Engineer: What is the target?

Analyst: It is UPF0147 protein MMINT_16370, or possibly one domain of it. The site is a mostly helical surface mixing charged and nonpolar side chains. All structures and binding effects here are computed, not measured.

Engineer: The target sequence is: MADNSNLKQIIDVLDQLADDTSVPRNIRRGANDAKDKLLKQDEALDVKAASAIFILDELANDPNIPLHGRTLIWNIISQLEMVK

The starting antibody Fv is: VH: EVQLQESGPSLVKPSQTLSLTCSVTGDSITSEGWSWIRKFPGNKLEYMGYIYTLGFTGYHPSLKSRISITRDTSKNQYYLQLNSVTTEDTATYYCASRGLEVWGAGTTVTVSS VL: DIVLTQSPATLSVTPGDSVSLSCRASQSIGDKLHWYQQKSHESPRLLIKYASELHSGIPSRFSGSGSGTDFTLSINSVETEDFGMYFCQQTKDLPLTFGGGTKLEIK

A model of the two together, with the target as the first chain:
């Protein structure tokens, strides 16, 4: 079972992405949407992780995402897959 | 132009495994995620599952114990395997891009003795 | 699971009529509602994504509106090629779900 410190680190990285002005606005909003899925209080961790991964995969495939943003999202997805 | 085409058997016996192939042309299958959807008699659609860009999968909870979605990047194909089928699995099966923007033509599979 | 209820089940119209098709979600899904058309013997075709974004190549007589739980697909001046099934689909929560469909048929 993944611990809460790993989830907190993922949320912090999503916050960094959401505030990164080198990333298009729709990608930043999507990062916030993924964070909101992970913060839901009454859902199992695997359900929250799956929901966030679904959003993040769409963002990684956006043709306007810069390489560093795509790489960051892929790393987050890999970490989330480990807790699901 | 991304194009998808399903292939596989049109008739499968109960308790057997349904295996379908989706052939993708016009894009690399590692450039996005891909889905399997089915349409039952009576026009009910079900999103069965998908394979992510990185190769991880997500499945409909009702199918999770018997579904597998895999891919072969050298053939640019991805696959559906559905174990222990019953007549309730009779449907038209579609492969599609992750956002359901591009669909295959569909293949009808009947599960019957 | 999020249930999408489409109404009416069947809508009979004459070409040239303007129509609205309803999709209602069992809980709020924001704008994460998408519309598909399926004609006889064809695969589904994406019309509208995110409630109101017209997909590339779709005629402008199609439009979508709504947010939260109530969504509408509108067809301004129905053409003969528009008859068929229409499905809504949500991507807010897993599992992804479709509505039961509305059949648009010639009167």
């Amino acid at each position: 079972m993944a611990d809460n410190s790993n989830l907190k680190q993922i949320i912090d990285v999503l916050d960094q992405l959401a505030d990164d002005t080198s990333v298009p606005r729709n990608i930043r909003r999507g990062a916030n949407d993924a964070k909101d899925k992970l913060l839901k209080q009454d859902e199992a961790l695997d359900v929250k992780a799956a929901s966030a991964i679904f959003i993040l995969d769409e963002l990684a495939n956006d043709p306007n995402i810069p390489l560093h943003g795509r790489t960051l999202i892929w790393n987050i997805i890999s970490q989330l897959e480990m807790v699901k | 132009e991304v194009q998808l085409q399903e292939s596989g058997p049109s008739l499968v016996k109960p308790s057997q495994t349904l295996s379908l192939t989706c052939s993708v042309t016009g894009d690399s299958i590692t450039s996005e995620g891909w889905s399997w959807i089915r349409k039952f008699p009576g026009n009910k659609l079900e999103y069965m599952g998908y394979i992510y860009t990185l190769g991880f999968t997500g499945y409909h909870p009702s199918l999770k114990s018997r579904i597998s979605i895999t891919r072969d990047t050298s053939k640019n194909q991805y696959y559906l395997q559905l174990n222990s089928v019953t007549t309730e699995d009779t449907a038209t099966y579609y492969c599609a891009s992750r956002g359901l923007e591009v669909w295959g033509a569909g293949t009808t599979v009947t599960v019957s003795s | 699971d999020i249930v999408l209820t489409q109404s009416p089940a069947t809508l009979s119209v004459t070409p040239g009529d303007s129509v609205s098709l309803s999709c209602r979600a069992s809980q709020s899904i924001g704008d994460k509602l998408h519309w598909y058309q399926q004609k006889s013997h064809e695969s589904p075709r994406l019309l509208i994504k995110y409630a109101s974004e017209l997909h590339s190549g779709i005629p402008s007589r199609f439009s979508g509106s709504g947010s939260g739980t109530d969504f509408t697909l509108s067809i301004n001046s129905v053409e003969t090629e528009d008859f068929g099934m229409y499905f809504c689909q949500q991507t807010k929560d897993l599992p992804l779900t479709f509505g039961g469909g509305t059949k648009l048929e010639i009167k």

Analyst: Numbering runs sequentially along each chain. Binder residues carry HC or LC, for heavy or light chain, and unprefixed residues belong to the target.

Engineer: The first round is HC G33K + LC L94I. HC G33, in CDR-H1, grazes D57 and N61, while LC L94, in CDR-L3, rests against A50 and F54. Verdict?

Analyst: Detrimental, by prediction, with no reliable pose to inspect. Lysine may crowd the space at glycine, or isoleucine may fit poorly, but their effects cannot be separated.

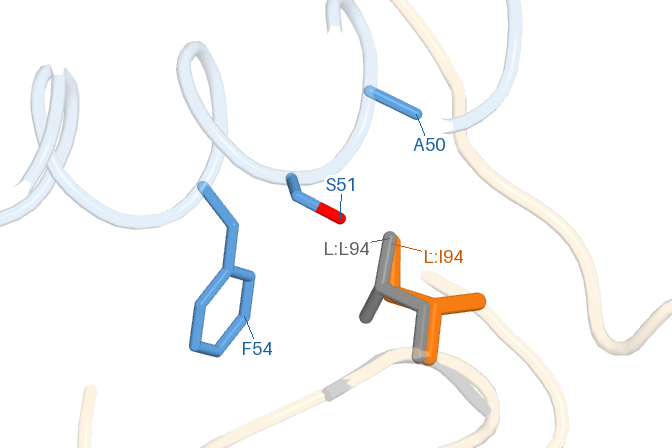
LC L94I overlaid on the earlier pose near A50, S51 and F54, with the old side chain gray, the new one orange and target residues blue. The close-ups each come from a single predicted structure, whose polar contacts are dashed; a bond that most other predictions lack is treated as absent in the text.

Engineer: Next is HC E32S + HC R98E. HC E32 lies against N61, and HC R98, in CDR-H3, forms a salt bridge with D57 and touches E58. Where does the variant land relative to the current lead?

Analyst: Below it in the predictions, and its placement is uncertain. Glutamate facing two target acids could be repelled, though the serine may also contribute.

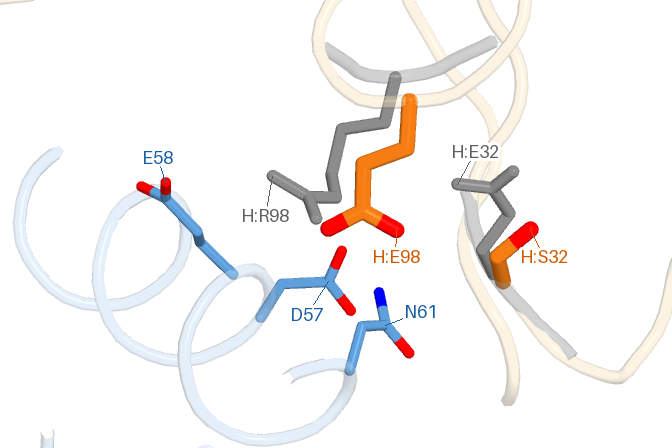
HC E32S + HC R98E overlaid on the earlier pose near D57, E58 and N61.

Engineer: HC R98H + LC D93M replaces that arginine and the aspartate paired with K37. Gain, loss, or wash?

Analyst: A predicted loss, without a dependable pose. Histidine is mostly neutral and methionine is uncharged, so both salt bridges are probably forfeited.

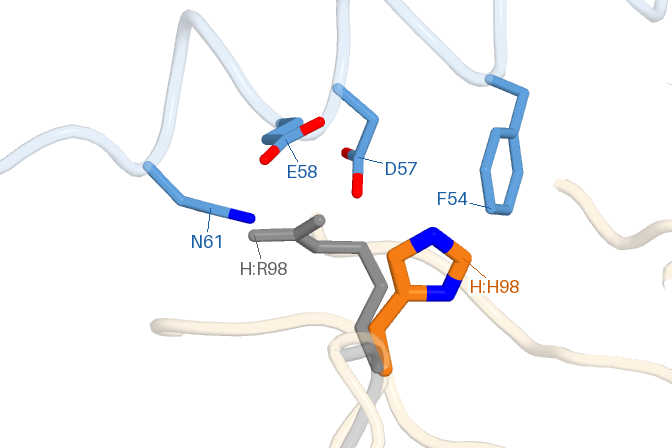
HC R98H overlaid on the earlier pose near F54, D57, E58 and N61.

Engineer: HC L54, in CDR-H2, nestles against W74 and I77, and HC R98 still pairs with D57. True or false: HC L54N + HC R98T would cost some binding.

Analyst: True, binding is predicted to fall, and no clear pose emerges. The pair gives up a nonpolar side chain and a positive charge, and either could matter.

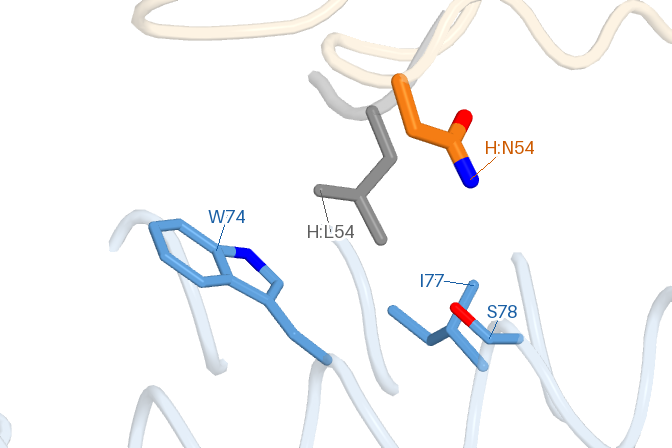
HC L54N overlaid on the earlier pose near W74, I77 and S78.

Engineer: With HC R98S alone, at the position facing D57 and E58, does binding go down?

Analyst: Yes, computed binding goes down. The pose is unresolved, but this substitution isolates the arginine. Serine likely lacks the reach and charge to engage those acids.

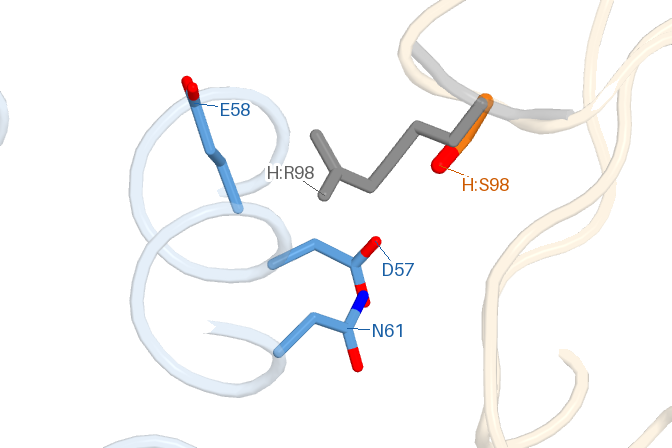
HC R98S overlaid on the earlier pose near D57, E58 and N61.

Engineer: LC L94E replaces the leucine against A50 and F54. What is the verdict?

Analyst: Predicted to be detrimental, with no trustworthy pose. Burying a carboxylate against nonpolar side chains would strip away its water without supplying a partner.

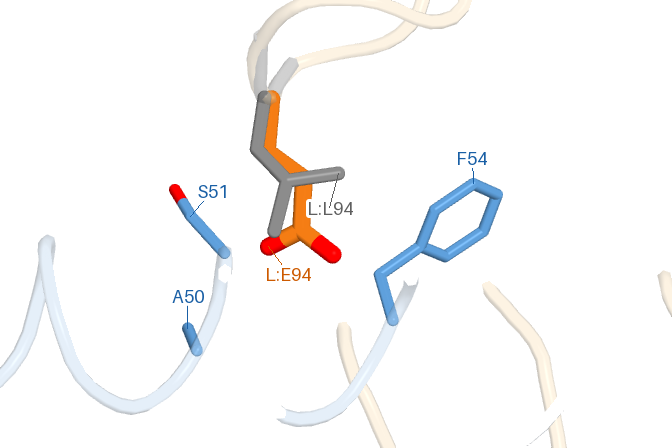
LC L94E overlaid on the earlier pose near A50, S51 and F54.

Engineer: LC K92 makes a backbone hydrogen bond to K37, with their positive charges close together. Where does LC K92E land against the current lead?

Analyst: Above it, as modelled, so it becomes the current lead. Glutamate keeps the hydrogen bond and adds a salt bridge with K37, likely turning repulsion into attraction. Elsewhere, LC D93 now sits near the like-charged E43, and HC R98 loses its bridge to D57.

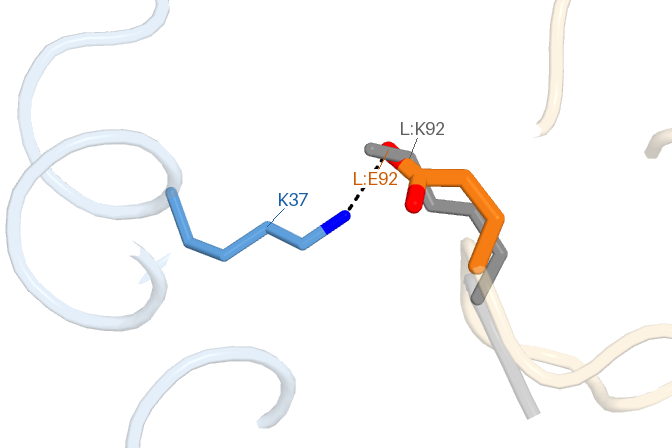
LC K92E beside K37.

Engineer: In this lead, HC R98 bridges to E58, lies against it and F54, and hydrogen-bonds to the F54 backbone. Is HC R98T a gain, loss, or wash?

Analyst: A large predicted loss, leaving the pose in doubt. Short, neutral threonine probably cannot replace arginine's combination of charge, hydrogen bonding and packing.

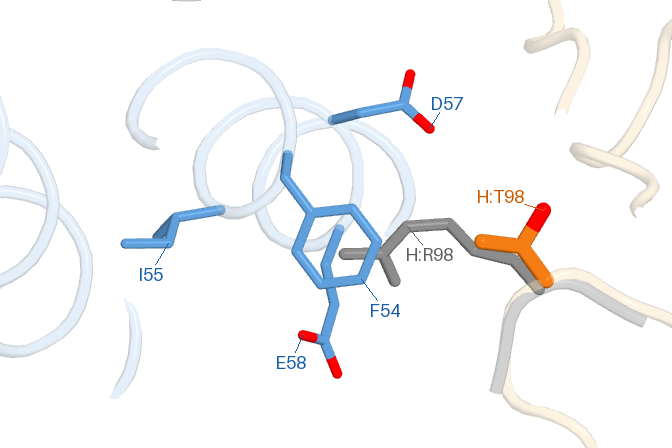
HC R98T overlaid on the earlier pose near F54, I55, D57 and E58.

Engineer: In CDR-H2, HC Y50 leans on F54 and HC L54 on W74. True or false: HC Y50A + HC L54F would weaken binding.

Analyst: True, predicted binding drops sharply, and no convincing pose is found. Alanine may leave a gap beside F54, or phenylalanine may be too bulky beside W74.

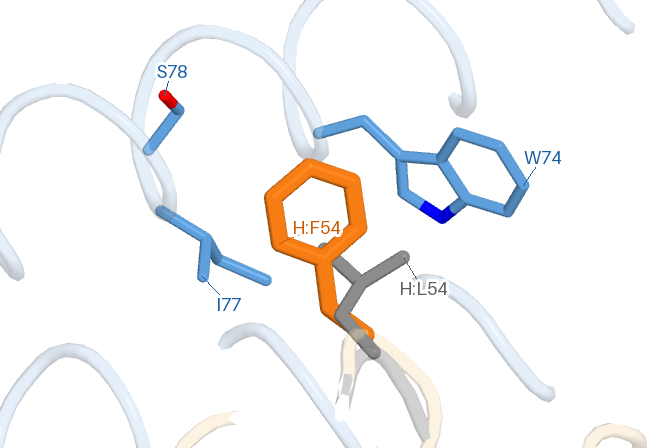
HC L54F near W74, I77 and S78.

Engineer: HC T53 hydrogen-bonds to D57 through backbone and side chain, and also to N61. HC F56 covers I77 and E81. Does binding fall with HC T53E + HC F56H?

Analyst: Yes, steeply in the predictions, with the placement unsettled. Glutamate would put an acid beside D57, and histidine offers less nonpolar surface. Neither is tested alone.

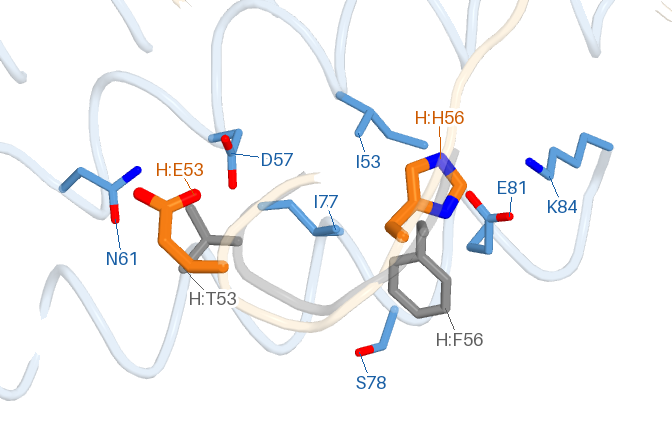
HC T53E + HC F56H overlaid on the earlier pose near D57, N61, I77 and E81.

Engineer: LC L94 now contacts A50, S51 and F54. Verdict on LC L94V?

Analyst: Strongly detrimental, by prediction, with no firm pose. Valine is nonpolar too, but shorter and branched nearer the backbone. Alongside the isoleucine and glutamate variants, this suggests leucine's particular shape matters.

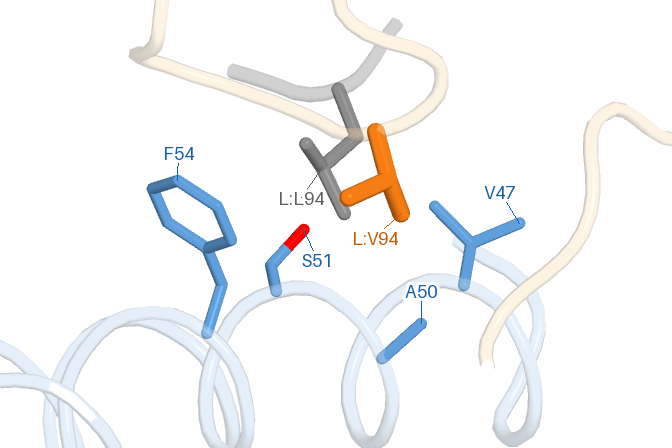
LC L94V near V47, A50, S51 and F54.

Engineer: HC Y50D + HC L54N changes the residues against F54 and W74. Where does it land?

Analyst: Below the current lead in the modelling, without a reliable pose. Small polar groups probably cover those aromatic rings poorly, though the responsibility cannot be divided.

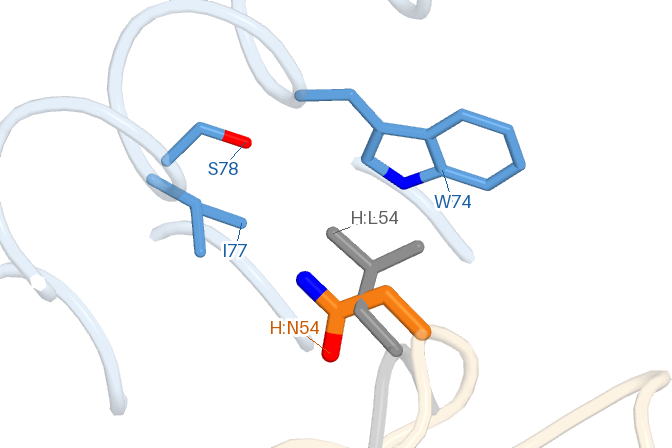
HC L54N near W74, I77 and S78.

Engineer: HC T53V + HC R98G replaces the threonine bonded to D57 and N61 and the arginine on F54 and E58. Gain, loss, or wash?

Analyst: A large computed loss, with no credible pose. Valine lacks threonine's hydroxyl, but removing the arginine could explain the drop by itself.

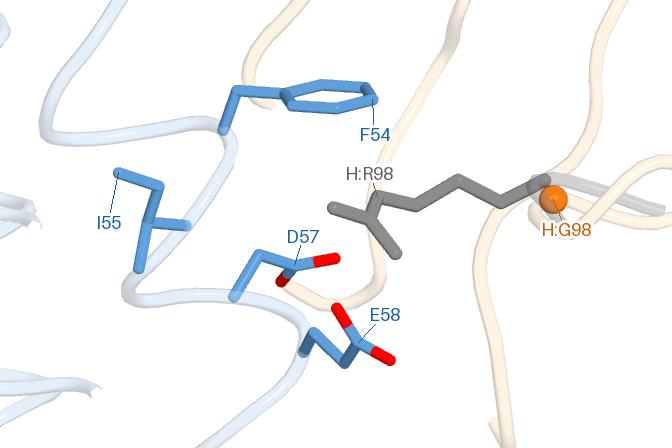
HC R98G overlaid on the earlier pose near F54, I55, D57 and E58.

Engineer: HC G33 brushes D57 and N61, and HC F56 sits on I77 and E81. True or false: HC G33F + HC F56H would cost binding.

Analyst: True, much predicted binding is lost, and the pose is uncertain. As with lysine earlier, there may be little room at the glycine. However, the histidine also appears in another losing pair, so the cause stays open.

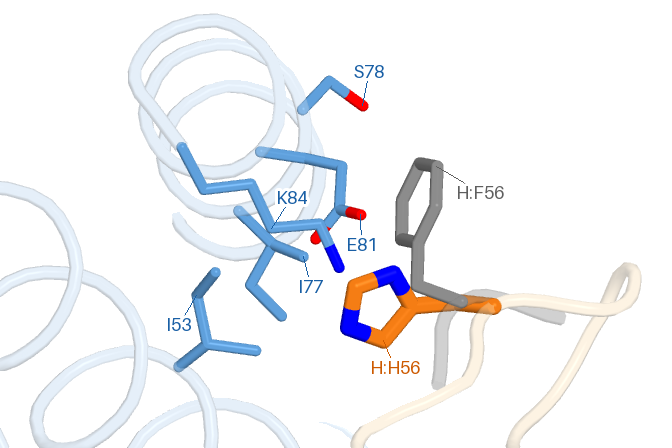
HC F56H overlaid on the earlier pose near I53, I77 and E81.

Engineer: LC D93 forms salt bridges with K37 and K40 while lying near E43. Does binding go down with LC D93Q?

Analyst: No, it is predicted to stay about level, so the current lead keeps aspartate. Glutamine only skims K40 and E43, while HC R98 regains its bridge to D57. That bridge and relief from E43 repulsion may offset the lost lysine pairings.

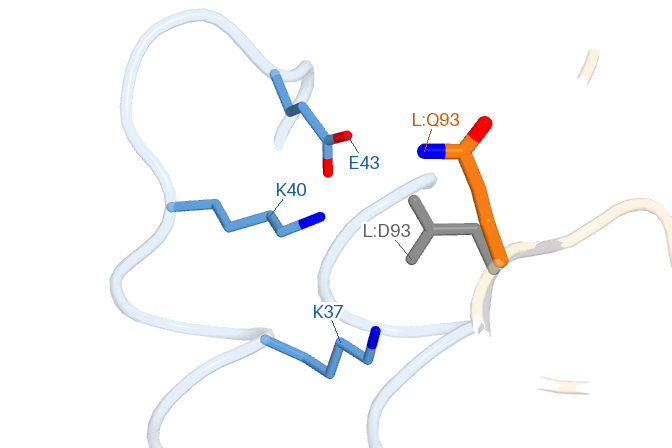
LC D93Q near K37, K40 and E43.

Engineer: HC E32 now makes only glancing contact with N61, and HC Y52 presses on I53, F54 and D57. Verdict on HC E32R + HC Y52L?

Analyst: Strongly beneficial, by prediction, and both substitutions enter the current lead. Arginine still only grazes N61, and leucine touches the same residues as tyrosine. HC T57 loses its backbone hydrogen bond to K84, and LC L94 loses contact with A50. These contacts do not explain the gain. Leucine may fit better, or arginine may complement the nearby acids from a distance, but neither is isolated.

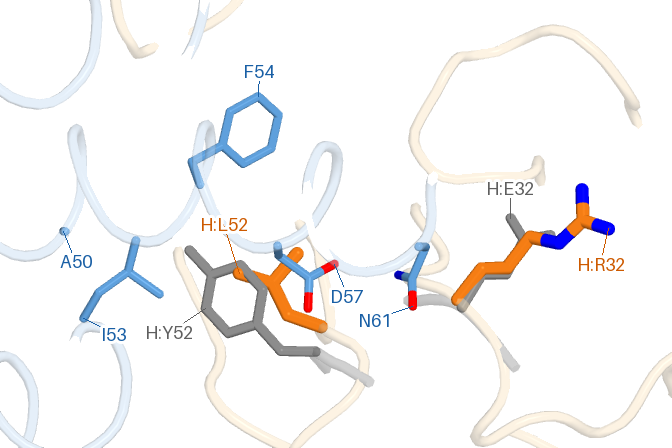
HC E32R + HC Y52L near I53, F54, D57 and N61.

Engineer: HC I29, in CDR-H1, and HC G99, in CDR-H3, have no consistent target contact. Where does HC I29V + HC G99S land?

Analyst: On par in the predictions, so neither is carried forward. Valine stays away from the target and serine only brushes E58, probably too little to matter.

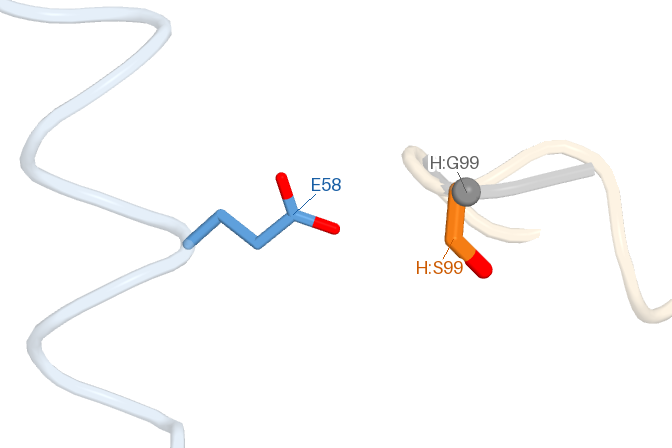
HC G99S near E58.

Engineer: Which design is best overall?

Analyst: The one with HC E32R + HC Y52L + LC K92E. It is predicted to bind far better than the start, with a confidently modelled interface.

Its sequence is: VH: EVQLQESGPSLVKPSQTLSLTCSVTGDSITSRGWSWIRKFPGNKLEYMGYILTLGFTGYHPSLKSRISITRDTSKNQYYLQLNSVTTEDTATYYCASRGLEVWGAGTTVTVSS VL: DIVLTQSPATLSVTPGDSVSLSCRASQSIGDKLHWYQQKSHESPRLLIKYASELHSGIPSRFSGSGSGTDFTLSINSVETEDFGMYFCQQTEDLPLTFGGGTKLEIK

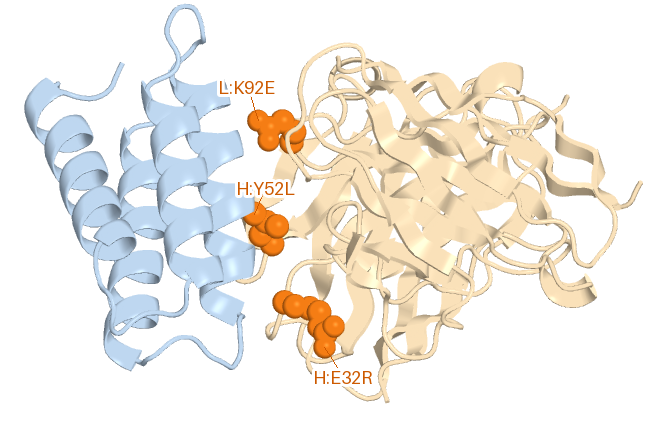
The final complex, with the target pale blue, the binder pale orange and side chains that differ from the start as orange spheres.

Engineer: What does this target want from a binder?

Analyst: The predictions favor aromatic and aliphatic packing around F54, supplied by HC Y50, HC L52, LC L94 and LC L96. Beside it, they favor the long, positive HC R98, which reaches E58 and the F54 backbone. HC T53 offers hydrogen bonds to D57 and N61, and HC F56 covers I77 and E81, though both are changed only in pairs.

On the light chain, they favor complementary charges: LC E92 with K37, LC D31 with R29, and LC K32 with D33. The last two pairings are untested. LC D93 pairs with K37 and K40 but tolerates glutamine.

The predictions argue against lysine at LC 92, shortening or neutralizing HC R98, and shrinking or charging LC L94. With less certainty, they also disfavor bulk at HC G33 and small or polar replacements for HC Y50, HC L54 and HC F56.